Engineer: What is the target?

Analyst: An S1 motif domain from the Arabidopsis thaliana rRNA biogenesis protein RRP5. The site is mostly strands and loops, mixing charged and hydrophobic side chains. All structures and binding outcomes here are computational estimates, and none has been measured.

Engineer: The target sequence: DMGVQGYVKNTMSKGCFIILSRTVEAKVRLSNLCDTFVKEPEKEFPVGKLVTGRVLNVEPLSKRIEVTLK

The starting antibody Fv, numbered sequentially along each chain: VH: EVKLVESGGGLVQPGGSLSLSCAASGFTFSDDYMTWVRQPPGKALEWLALILSEWWDDTTEYSASVKGRFTISRDNSQSILYLQMNALRAEDSATYYCTRGTSSDVPPAYWGQGTTLTVSS VL: DIQMTQSPASLSVSVGETVTITCRATKNVKNQVAWYQQKQGRSPQLLVYAASNLADGVPSRFSGSGSGTQFSLRINSLQSEDFGNYYCQHQLNFHITFGGGTKLEIK

Predicted complex (target, then binder):
């Protein structure tokens, strides 16, 4: 439940990769990009967009992080 | 040591179907994204499809040239990548490469040796 | 769709010369451009990624530059083993497009 800030690294049909630091990236599911349905995620969340969200889940050994932007 | 071995190429008539496979070893297969790239004889490389890691629920992306005809899939338990090709055309004749990438900003550095598909009457 | 226009299509040069191959993207691809070398009958080998980073084991005579829409691969002091085909490639948003290739031939 930690607040984070990062940049969109890649945008796909099912969500985004965001970069939180040089070596740390996170997944944002499509449903967690916005409070409303996102029809065109690549246009609404282009690579390089600054985003702010919070951590939903961290898998310790794999360093897999899931974030919401809602 | 990373190893990618493609198989399943051959001779197919126009309109036919063929499934390619790629056996992977030497890395944690489910952690990486995989692609298929083809090269017709004497022509340029052409990316066909990409499948993301298990972390991304094996999410797929396709080039416009093959979307709707080709399906990329993976068996993470057996470390095998697949390409199902339907409605084959003469222009699909090529050497098909299995490739592996490790992150979104590093392109595939690991390529198999390829398997050849010929679509001919 | 983002297209990569690679030039020239072919070059005929001598060992020891310096060559530059260029690639232009139809949209801003940031620095997400790579260069591959392919010798006849072989699989492609990665030379440069993220526009300017040399892949492991690639000789320092290779260098990449550019950002946005304009990219170059430079080969200084060309060696006999450098002849072959070269491809630029982008992978913005996991959509991959290769350039048309450059055939580098001995003069």
């Amino acid at each position: 439940d930690m607040g984070v800030q990062g940049y969109v690294k890649n945008t796909m049909s099912k969500g985004c990769f965001i970069i939180l630091s040089r070596t740390v990236e996170a997944k944002v599911r499509l449903s967690n990009l916005c409070d409303t349905f996102v029809k065109e995620p690549e246009k609404e969340f282009p690579v390089g967009k600054l985003v702010t969200g919070r951590v939903l889940n961290v898998e310790p050994l794999s360093k897999r992080i899931e974030v919401t932007l809602k | 040591e990373v190893k990618l071995v493609e198989s399943g190429g051959g001779l197919v008539q126009p309109g036919g179907s063929l499934s390619l496979s790629c056996a992977a070893s030497g890395f944690t297969f489910s952690d990486d994204y995989m692609t298929w790239v083809r090269q017709p004889p004497g022509k340029a490389l052409e990316w066909l499809a990409l499948i993301l890691s298990e972390w991304w629920d094996d999410t797929t992306e396709y080039s416009a040239s093959v979307k709707g005809r080709f399906t990329i899939s993976r068996d993470n338990s057996q470390s095998i990548l697949y390409l199902q090709m339907n409605a084959l055309r003469a222009e699909d004749s090529a050497t098909y490469y299995c490739t592996r990438g490790t992150s979104s900003d590093v392109p595939p550095a690991y390529w198999g040796q390829g398997t050849t598909l010929t679509v001919s009457s | 769709d983002i297209q990569m226009t690679q030039s020239p299509a072919s070059l005929s040069v001598s060992v020891g010369e310096t060559v530059t191959i260029t690639c232009r993207a139809t949209k801003n691809v940031k620095n997400q451009v790579a260069w591959y070398q392919q010798k006849q009958g072989r699989s492609p080998q990665l030379l440069v990624y993220a526009a300017s980073n040399l892949a492991d084991g690639v000789p320092s005579r290779f260098s990449g530059s550019g950002s946005g829409t304009q990219f170059s691969l430079r080969i200084n002091s060309l060696q006999s083993e450098d002849f072959g085909n070269y491809y630029c490639q982008h992978q913005l948003n996991f959509h991959i497009t290769f350039g048309g290739g450059t055939k580098l031939e001995i003069k």

Light-chain Asn31 has no steady target contact. Claim: N31D is predicted to bind better than the start. Agree or disagree?

Analyst: Disagree; it's about equal. Asp31 finds no partner either, which probably explains why the charge matters little.

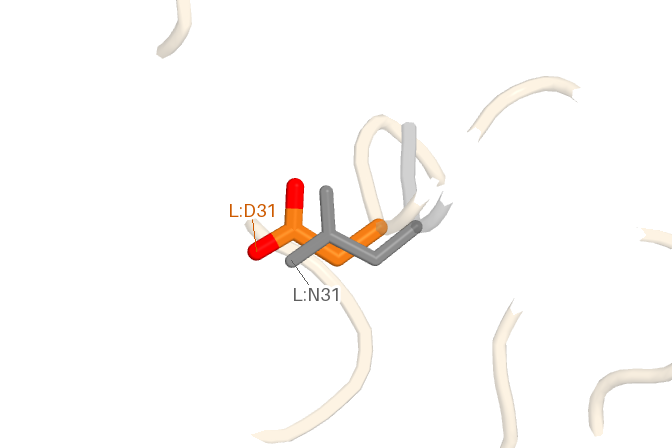
Light-chain N31D, with no target residue near enough to draw; close-ups show old side chains gray, new ones orange and target residues blue. Dashes in these pictures mark polar contacts in a single prediction; the text goes by what most predictions agree on, which may be fewer bonds.

Engineer: Heavy-chain Asp31 forms a salt bridge with target Arg64, while Trp55 lies against target Lys27, Arg64 and Ile65. Good or bad for predicted binding: D31S+W55F?

Analyst: Very bad. No reliable binding arrangement emerges. Losing the charge, shrinking the ring or both could be responsible.

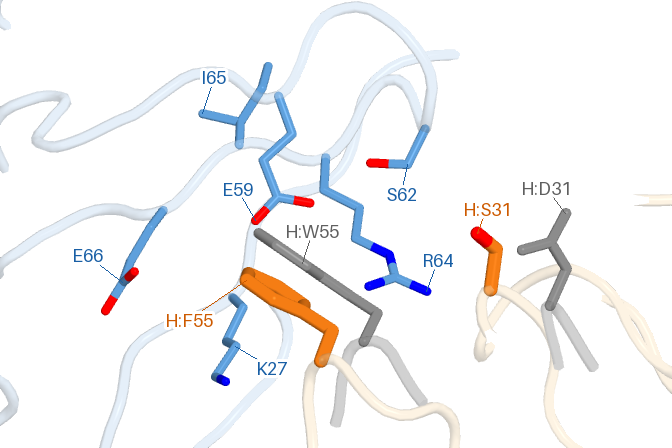
Heavy-chain D31S+W55F near target Lys27, Arg64 and Ile65.

Engineer: Light-chain Leu92 touches target Val47, and Asn93 hydrogen-bonds with target Asn10 and Thr11. Is L92F+N93E a predicted improvement?

Analyst: No, a large step backward, with no trustworthy placement. The ring may crowd Val47, or the glutamate may repel target Glu42.

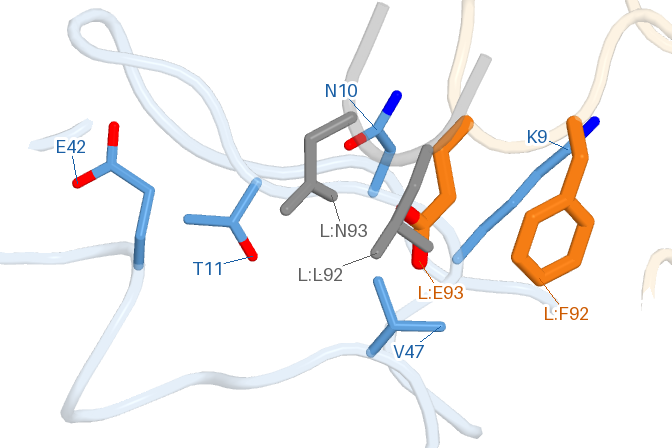
Light-chain L92F+N93E near target Asn10, Thr11, Glu42 and Val47.

Engineer: Light-chain Gln32 grazes target Lys9 and Asn10, and Gln91 grazes Asn10. Could Q32L+Q91N weaken the interaction?

Analyst: Unlikely; it is predicted to strengthen it, and becomes the running best. Leu32 meets target Val47, a natural hydrophobic pairing, and Asn91 makes a backbone hydrogen bond with Asn10. Heavy-chain Ser104 gains one there too. Either mutation may be helping.

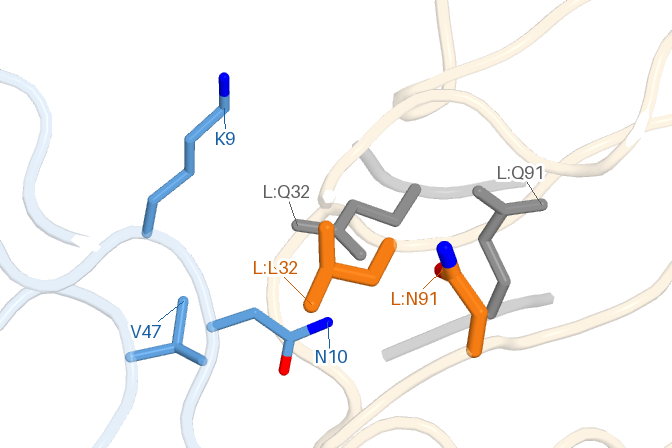
Light-chain Q32L+Q91N near target Lys9, Asn10 and Val47.

Engineer: Light-chain Asn93 bonds with target Asn10 and Thr11, and now touches Glu42. Claim: N93S is predicted to beat the running best. Agree?

Analyst: Disagree; it's far worse, and the model cannot place it confidently. Serine is probably too short to replace the amide's bond to the Thr11 backbone.

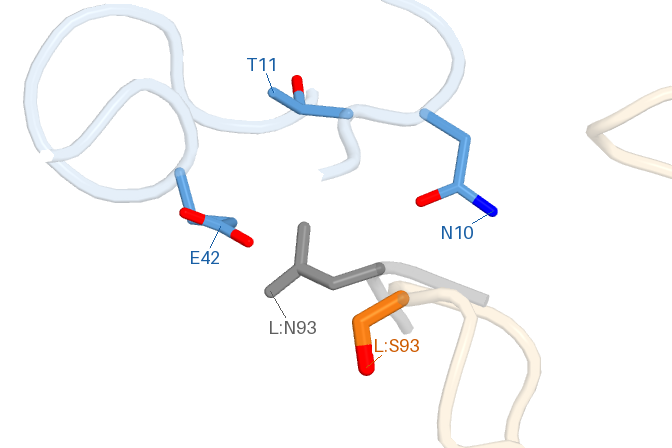
Light-chain N93S laid onto the earlier pose, near target Asn10, Thr11 and Glu42.

Engineer: Heavy-chain Asp31 pairs with target Arg64. Good or bad for predicted binding: D31E?

Analyst: Neither, so the running best stands. The longer glutamate only brushes Arg64, suggesting that this salt bridge is dispensable.

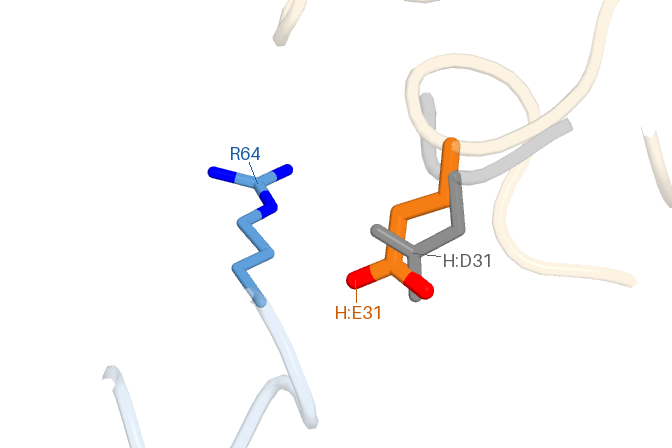
Heavy-chain D31E beside target Arg64.

Engineer: Heavy-chain Ser104 hydrogen-bonds with target Asn10 and Glu25 and touches Phe17; light-chain Asn91 bonds with Asn10. Is heavy-chain S104R + light-chain N91P a predicted improvement?

Analyst: No, it falls far behind, with no credible pose. Arginine may be too bulky, and proline constrains the loop and lacks a backbone NH.

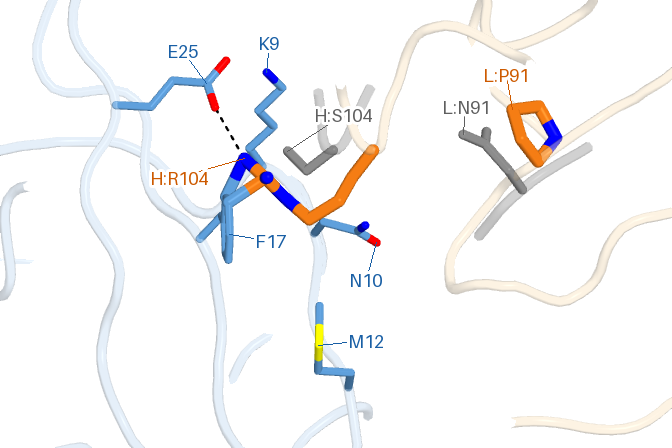
Heavy-chain S104R + light-chain N91P near target Asn10, Phe17 and Glu25.

Engineer: Heavy-chain Ser104 and light-chain Asn93 both bond with target Asn10. Could S104G+N93S weaken the interaction?

Analyst: Yes, severely in the prediction, leaving the placement uncertain. Glycine removes the hydroxyl that meets target Glu25, but N93S does comparable damage alone.

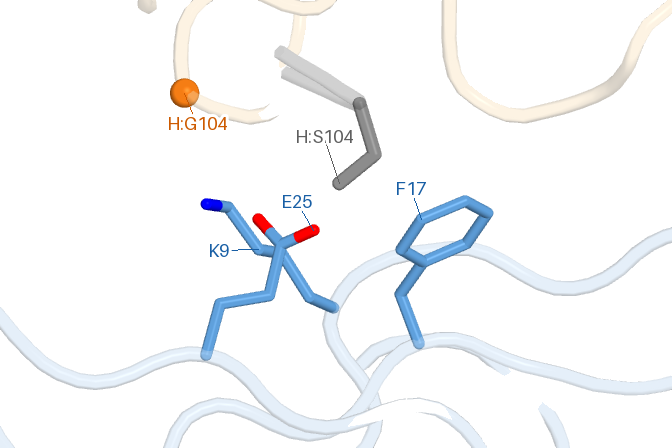
Heavy-chain S104G laid onto the earlier pose, near target Lys9, Phe17 and Glu25.

Engineer: Take those same two Asn10 partners. Claim: heavy-chain S104T + light-chain N93S is predicted to beat the running best. Agree?

Analyst: Disagree; it's much worse, again without a dependable pose. Threonine keeps a hydroxyl, but N93S masks whether it would be tolerated.

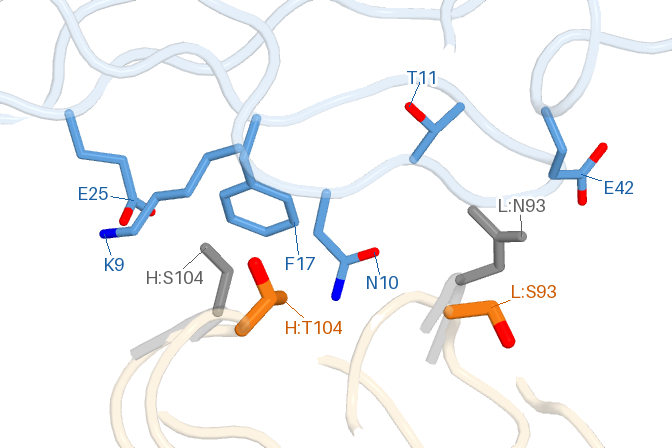
Heavy-chain S104T + light-chain N93S laid onto the earlier pose, near target Asn10, Thr11 and Glu25.

Engineer: Heavy-chain Leu52 rests on target Met12, and Ser104 bonds with target Asn10 and Glu25. Good or bad for predicted binding: L52T+S104N?

Analyst: Bad. Thr52 still reaches Met12 and Asn104 touches target Phe17, but both hydrogen bonds disappear. That loss is a plausible cost, as is threonine's smaller hydrophobic surface.

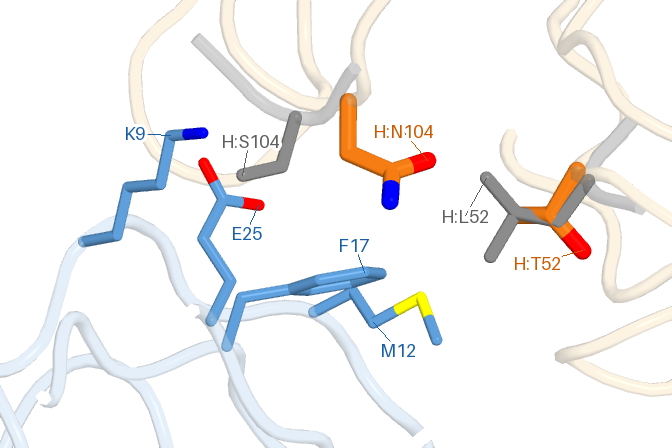
Heavy-chain L52T+S104N near target Met12, Phe17 and Glu25.

Engineer: Heavy-chain Ser53 has no lasting target contact. Is S53D a predicted improvement?

Analyst: Yes, and it becomes the running best. Asp53 forms salt bridges with target Lys27 and Arg64, so complementary charge is the likely reason. Heavy-chain Trp55 also shifts from target Arg64 and Ile65 toward Arg29 and Glu66.

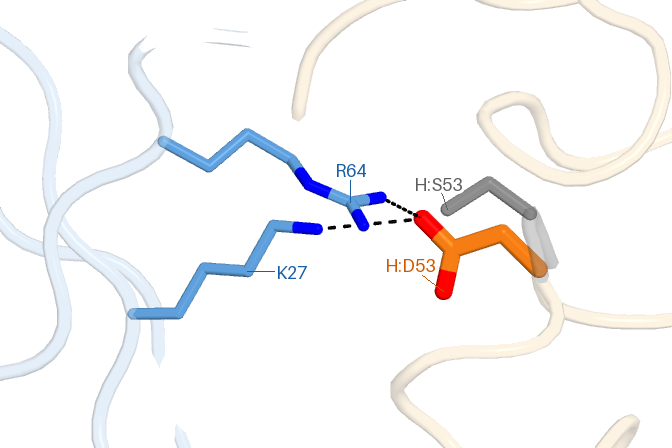
Heavy-chain S53D beside target Lys27 and Arg64.

Engineer: Light-chain Asn31 still has no stable partner. Could N31D weaken the interaction now?

Analyst: Unlikely; predicted binding stays similar, and it is not kept. Asp31 again stays clear of the target, so its charge apparently goes unused.

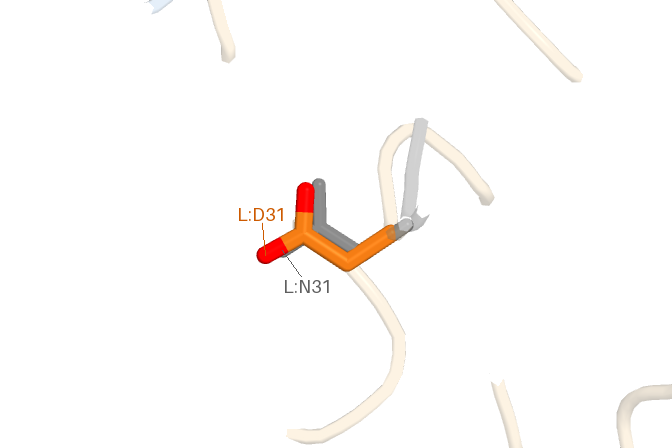
Light-chain N31D, with no target residue near enough to draw.

Engineer: Heavy-chain Ser103 skims target Lys9 and Glu25. Light-chain Leu92 touches target Val47, and Phe94 covers Asn10, Met12 and Phe17. Claim: S103R+L92T+F94W is predicted to beat the running best. Agree?

Analyst: Disagree; it's far worse, with no convincing placement. Arginine may repel Lys9, threonine offers Val47 less, and tryptophan may overfill its space. The effects cannot be separated.

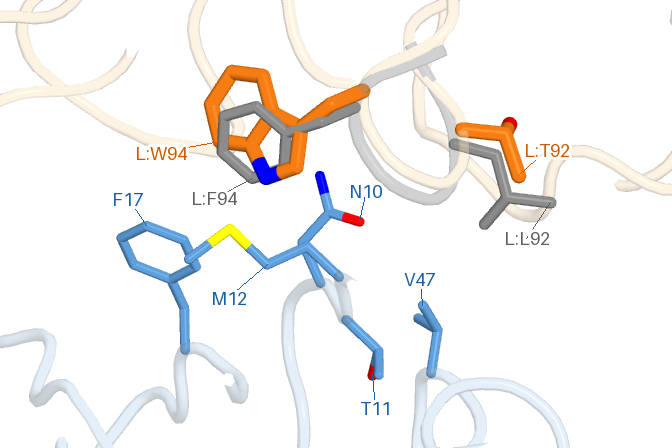
Light-chain L92T+F94W near target Asn10, Met12, Phe17 and Val47.

Engineer: Heavy-chain Asp53 pairs with target Lys27 and Arg64; light-chain Asn93 bonds with target Asn10 and Thr11. Good or bad for predicted binding: D53S+N93F?

Analyst: Very bad. Ser53 loses both salt bridges. Phe93 keeps the backbone bond with Asn10 and lies against Thr11 and target Glu42, but its ring cannot hydrogen-bond to Thr11. Both losses probably count.

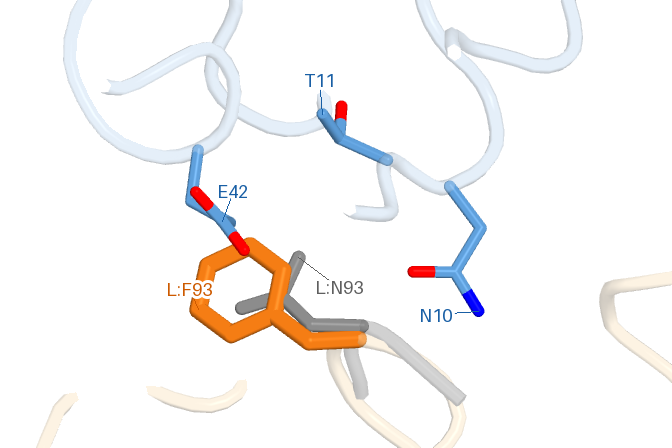
Light-chain N93F near target Asn10, Thr11 and Glu42.

Engineer: Heavy-chain Val106 and Pro108 and light-chain Ala50 all lack steady target contacts. Is V106I+P108A+A50Y a predicted improvement?

Analyst: Yes, and all three carry forward. Tyr50 settles against target Lys9, and aromatic rings suit lysine's long side chain. Ile106 and Ala108 stay off the target but might adjust their loop, where Ser104 gains a backbone bond with target Glu25. No single mutation can take the credit.

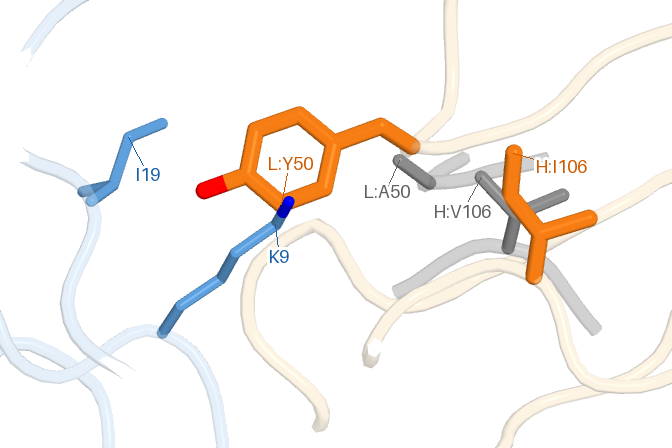
Heavy-chain V106I and light-chain A50Y near target Lys9 and Ile19.

Engineer: Heavy-chain Asp105 forms a salt bridge with target Lys9 but sits near the like-charged target Glu25. Could D105N weaken the interaction?

Analyst: Yes, it is predicted to. Asn105 still touches Lys9 and bonds with target Asn10, but the salt bridge goes, as do heavy-chain Ser104's bonds with Asn10 and Glu25. Those losses seem to outweigh any relief from repulsion.

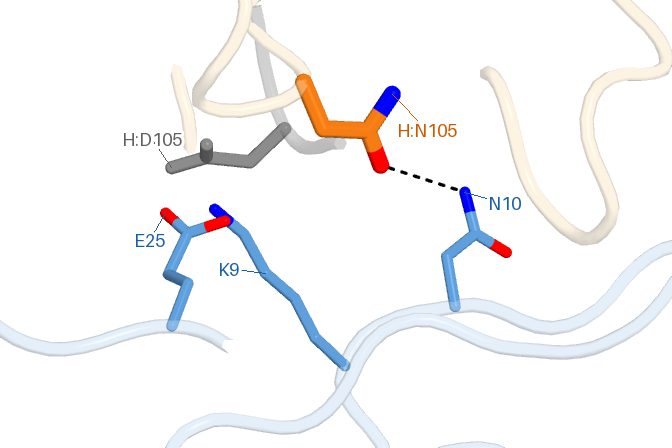
Heavy-chain D105N near target Lys9, Asn10 and Glu25.

Engineer: Heavy-chain Trp55 lies against target Lys27, Arg29 and Glu66, and Trp56 spans Met12, Lys14, Gly15, Phe17 and Lys27. Light-chain Asn93 bonds with target Asn10 and Thr11. Claim: W55D+W56E+N93M is predicted to beat the running best. Agree?

Analyst: Disagree; it's far worse, and no pose is reliable. Acids probably cannot replace two broad rings, even near basic residues, though losing Asn93 could also explain it.

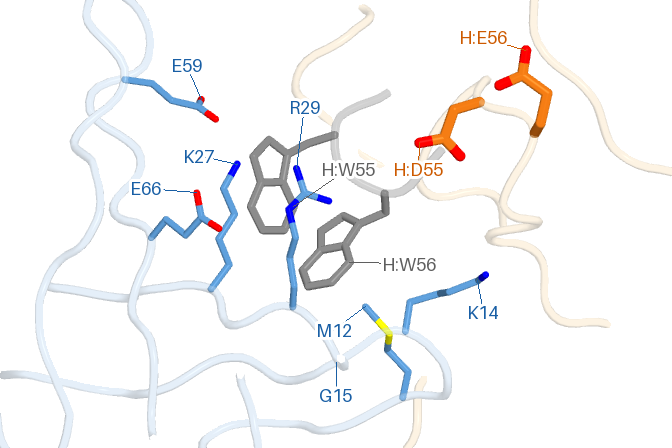
Heavy-chain W55D+W56E laid onto the earlier pose, near target Met12, Lys27 and Arg29.

Engineer: Heavy-chain Asp57 currently has no steady partner. Light-chain Tyr50 touches target Lys9, and Asn91 bonds with target Asn10. Good or bad for predicted binding: D57E+Y50A+N91Q?

Analyst: Bad. Glu57 only grazes target Lys14, Gln91 keeps the backbone bond, and Ala50 loses Lys9. The missing ring is a plausible cause, though not an isolated one.

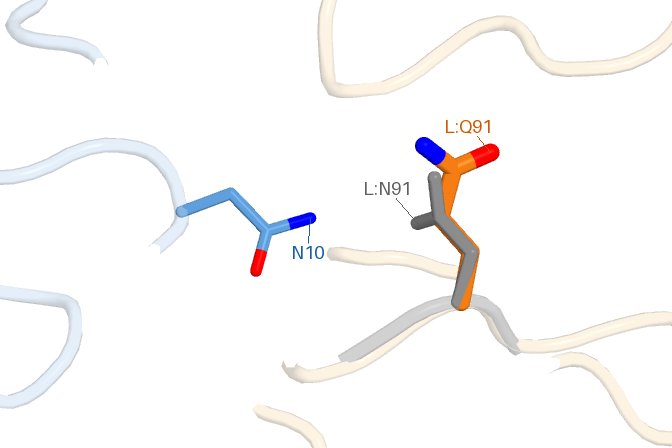
Light-chain N91Q beside target Asn10.

Engineer: Which design is best overall?

Analyst: The one with heavy-chain S53D+V106I+P108A and light-chain Q32L+A50Y+Q91N. It has a confidently modelled interface and is predicted to bind far better than the start.

Its sequence: VH: EVKLVESGGGLVQPGGSLSLSCAASGFTFSDDYMTWVRQPPGKALEWLALILDEWWDDTTEYSASVKGRFTISRDNSQSILYLQMNALRAEDSATYYCTRGTSSDIPAAYWGQGTTLTVSS VL: DIQMTQSPASLSVSVGETVTITCRATKNVKNLVAWYQQKQGRSPQLLVYYASNLADGVPSRFSGSGSGTQFSLRINSLQSEDFGNYYCQHNLNFHITFGGGTKLEIK

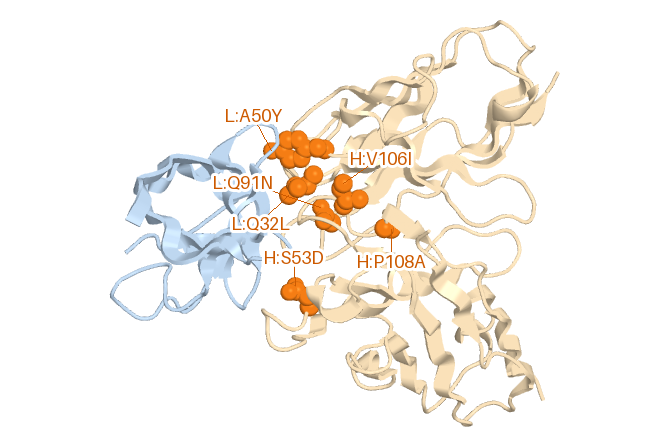
The final complex, with the target pale blue, the binder pale orange and side chains that differ from the start as orange spheres.

Engineer: What does this target want from a binder?

Analyst: The predictions favor hydrogen bonds around target Asn10, Thr11 and Glu25, supplied by light-chain Asn91 and Asn93 and the small, polar heavy-chain Ser104. They favor hydrophobic cover for target Met12 and Phe17, from heavy-chain Leu52 and Trp56 and light-chain Phe94, and for target Val47, from light-chain Leu32 and Leu92. Heavy-chain Trp55 adds a broad ring against target Lys27 and Arg29.

Target Lys9 suits an acid at heavy-chain 105 and probably a ring at light-chain 50. An acid is also favored at heavy-chain 53, near target Lys27 and Arg64, although its salt bridges do not persist in the final model, where heavy-chain Asp32 pairs with Arg64. Charge away from the target offers little.

The predictions argue against shortening light-chain Asn93 to serine or neutralizing heavy-chain Asp105. Replacing heavy-chain Ser104 or the two tryptophans also looks risky, though that evidence comes only from combined mutations.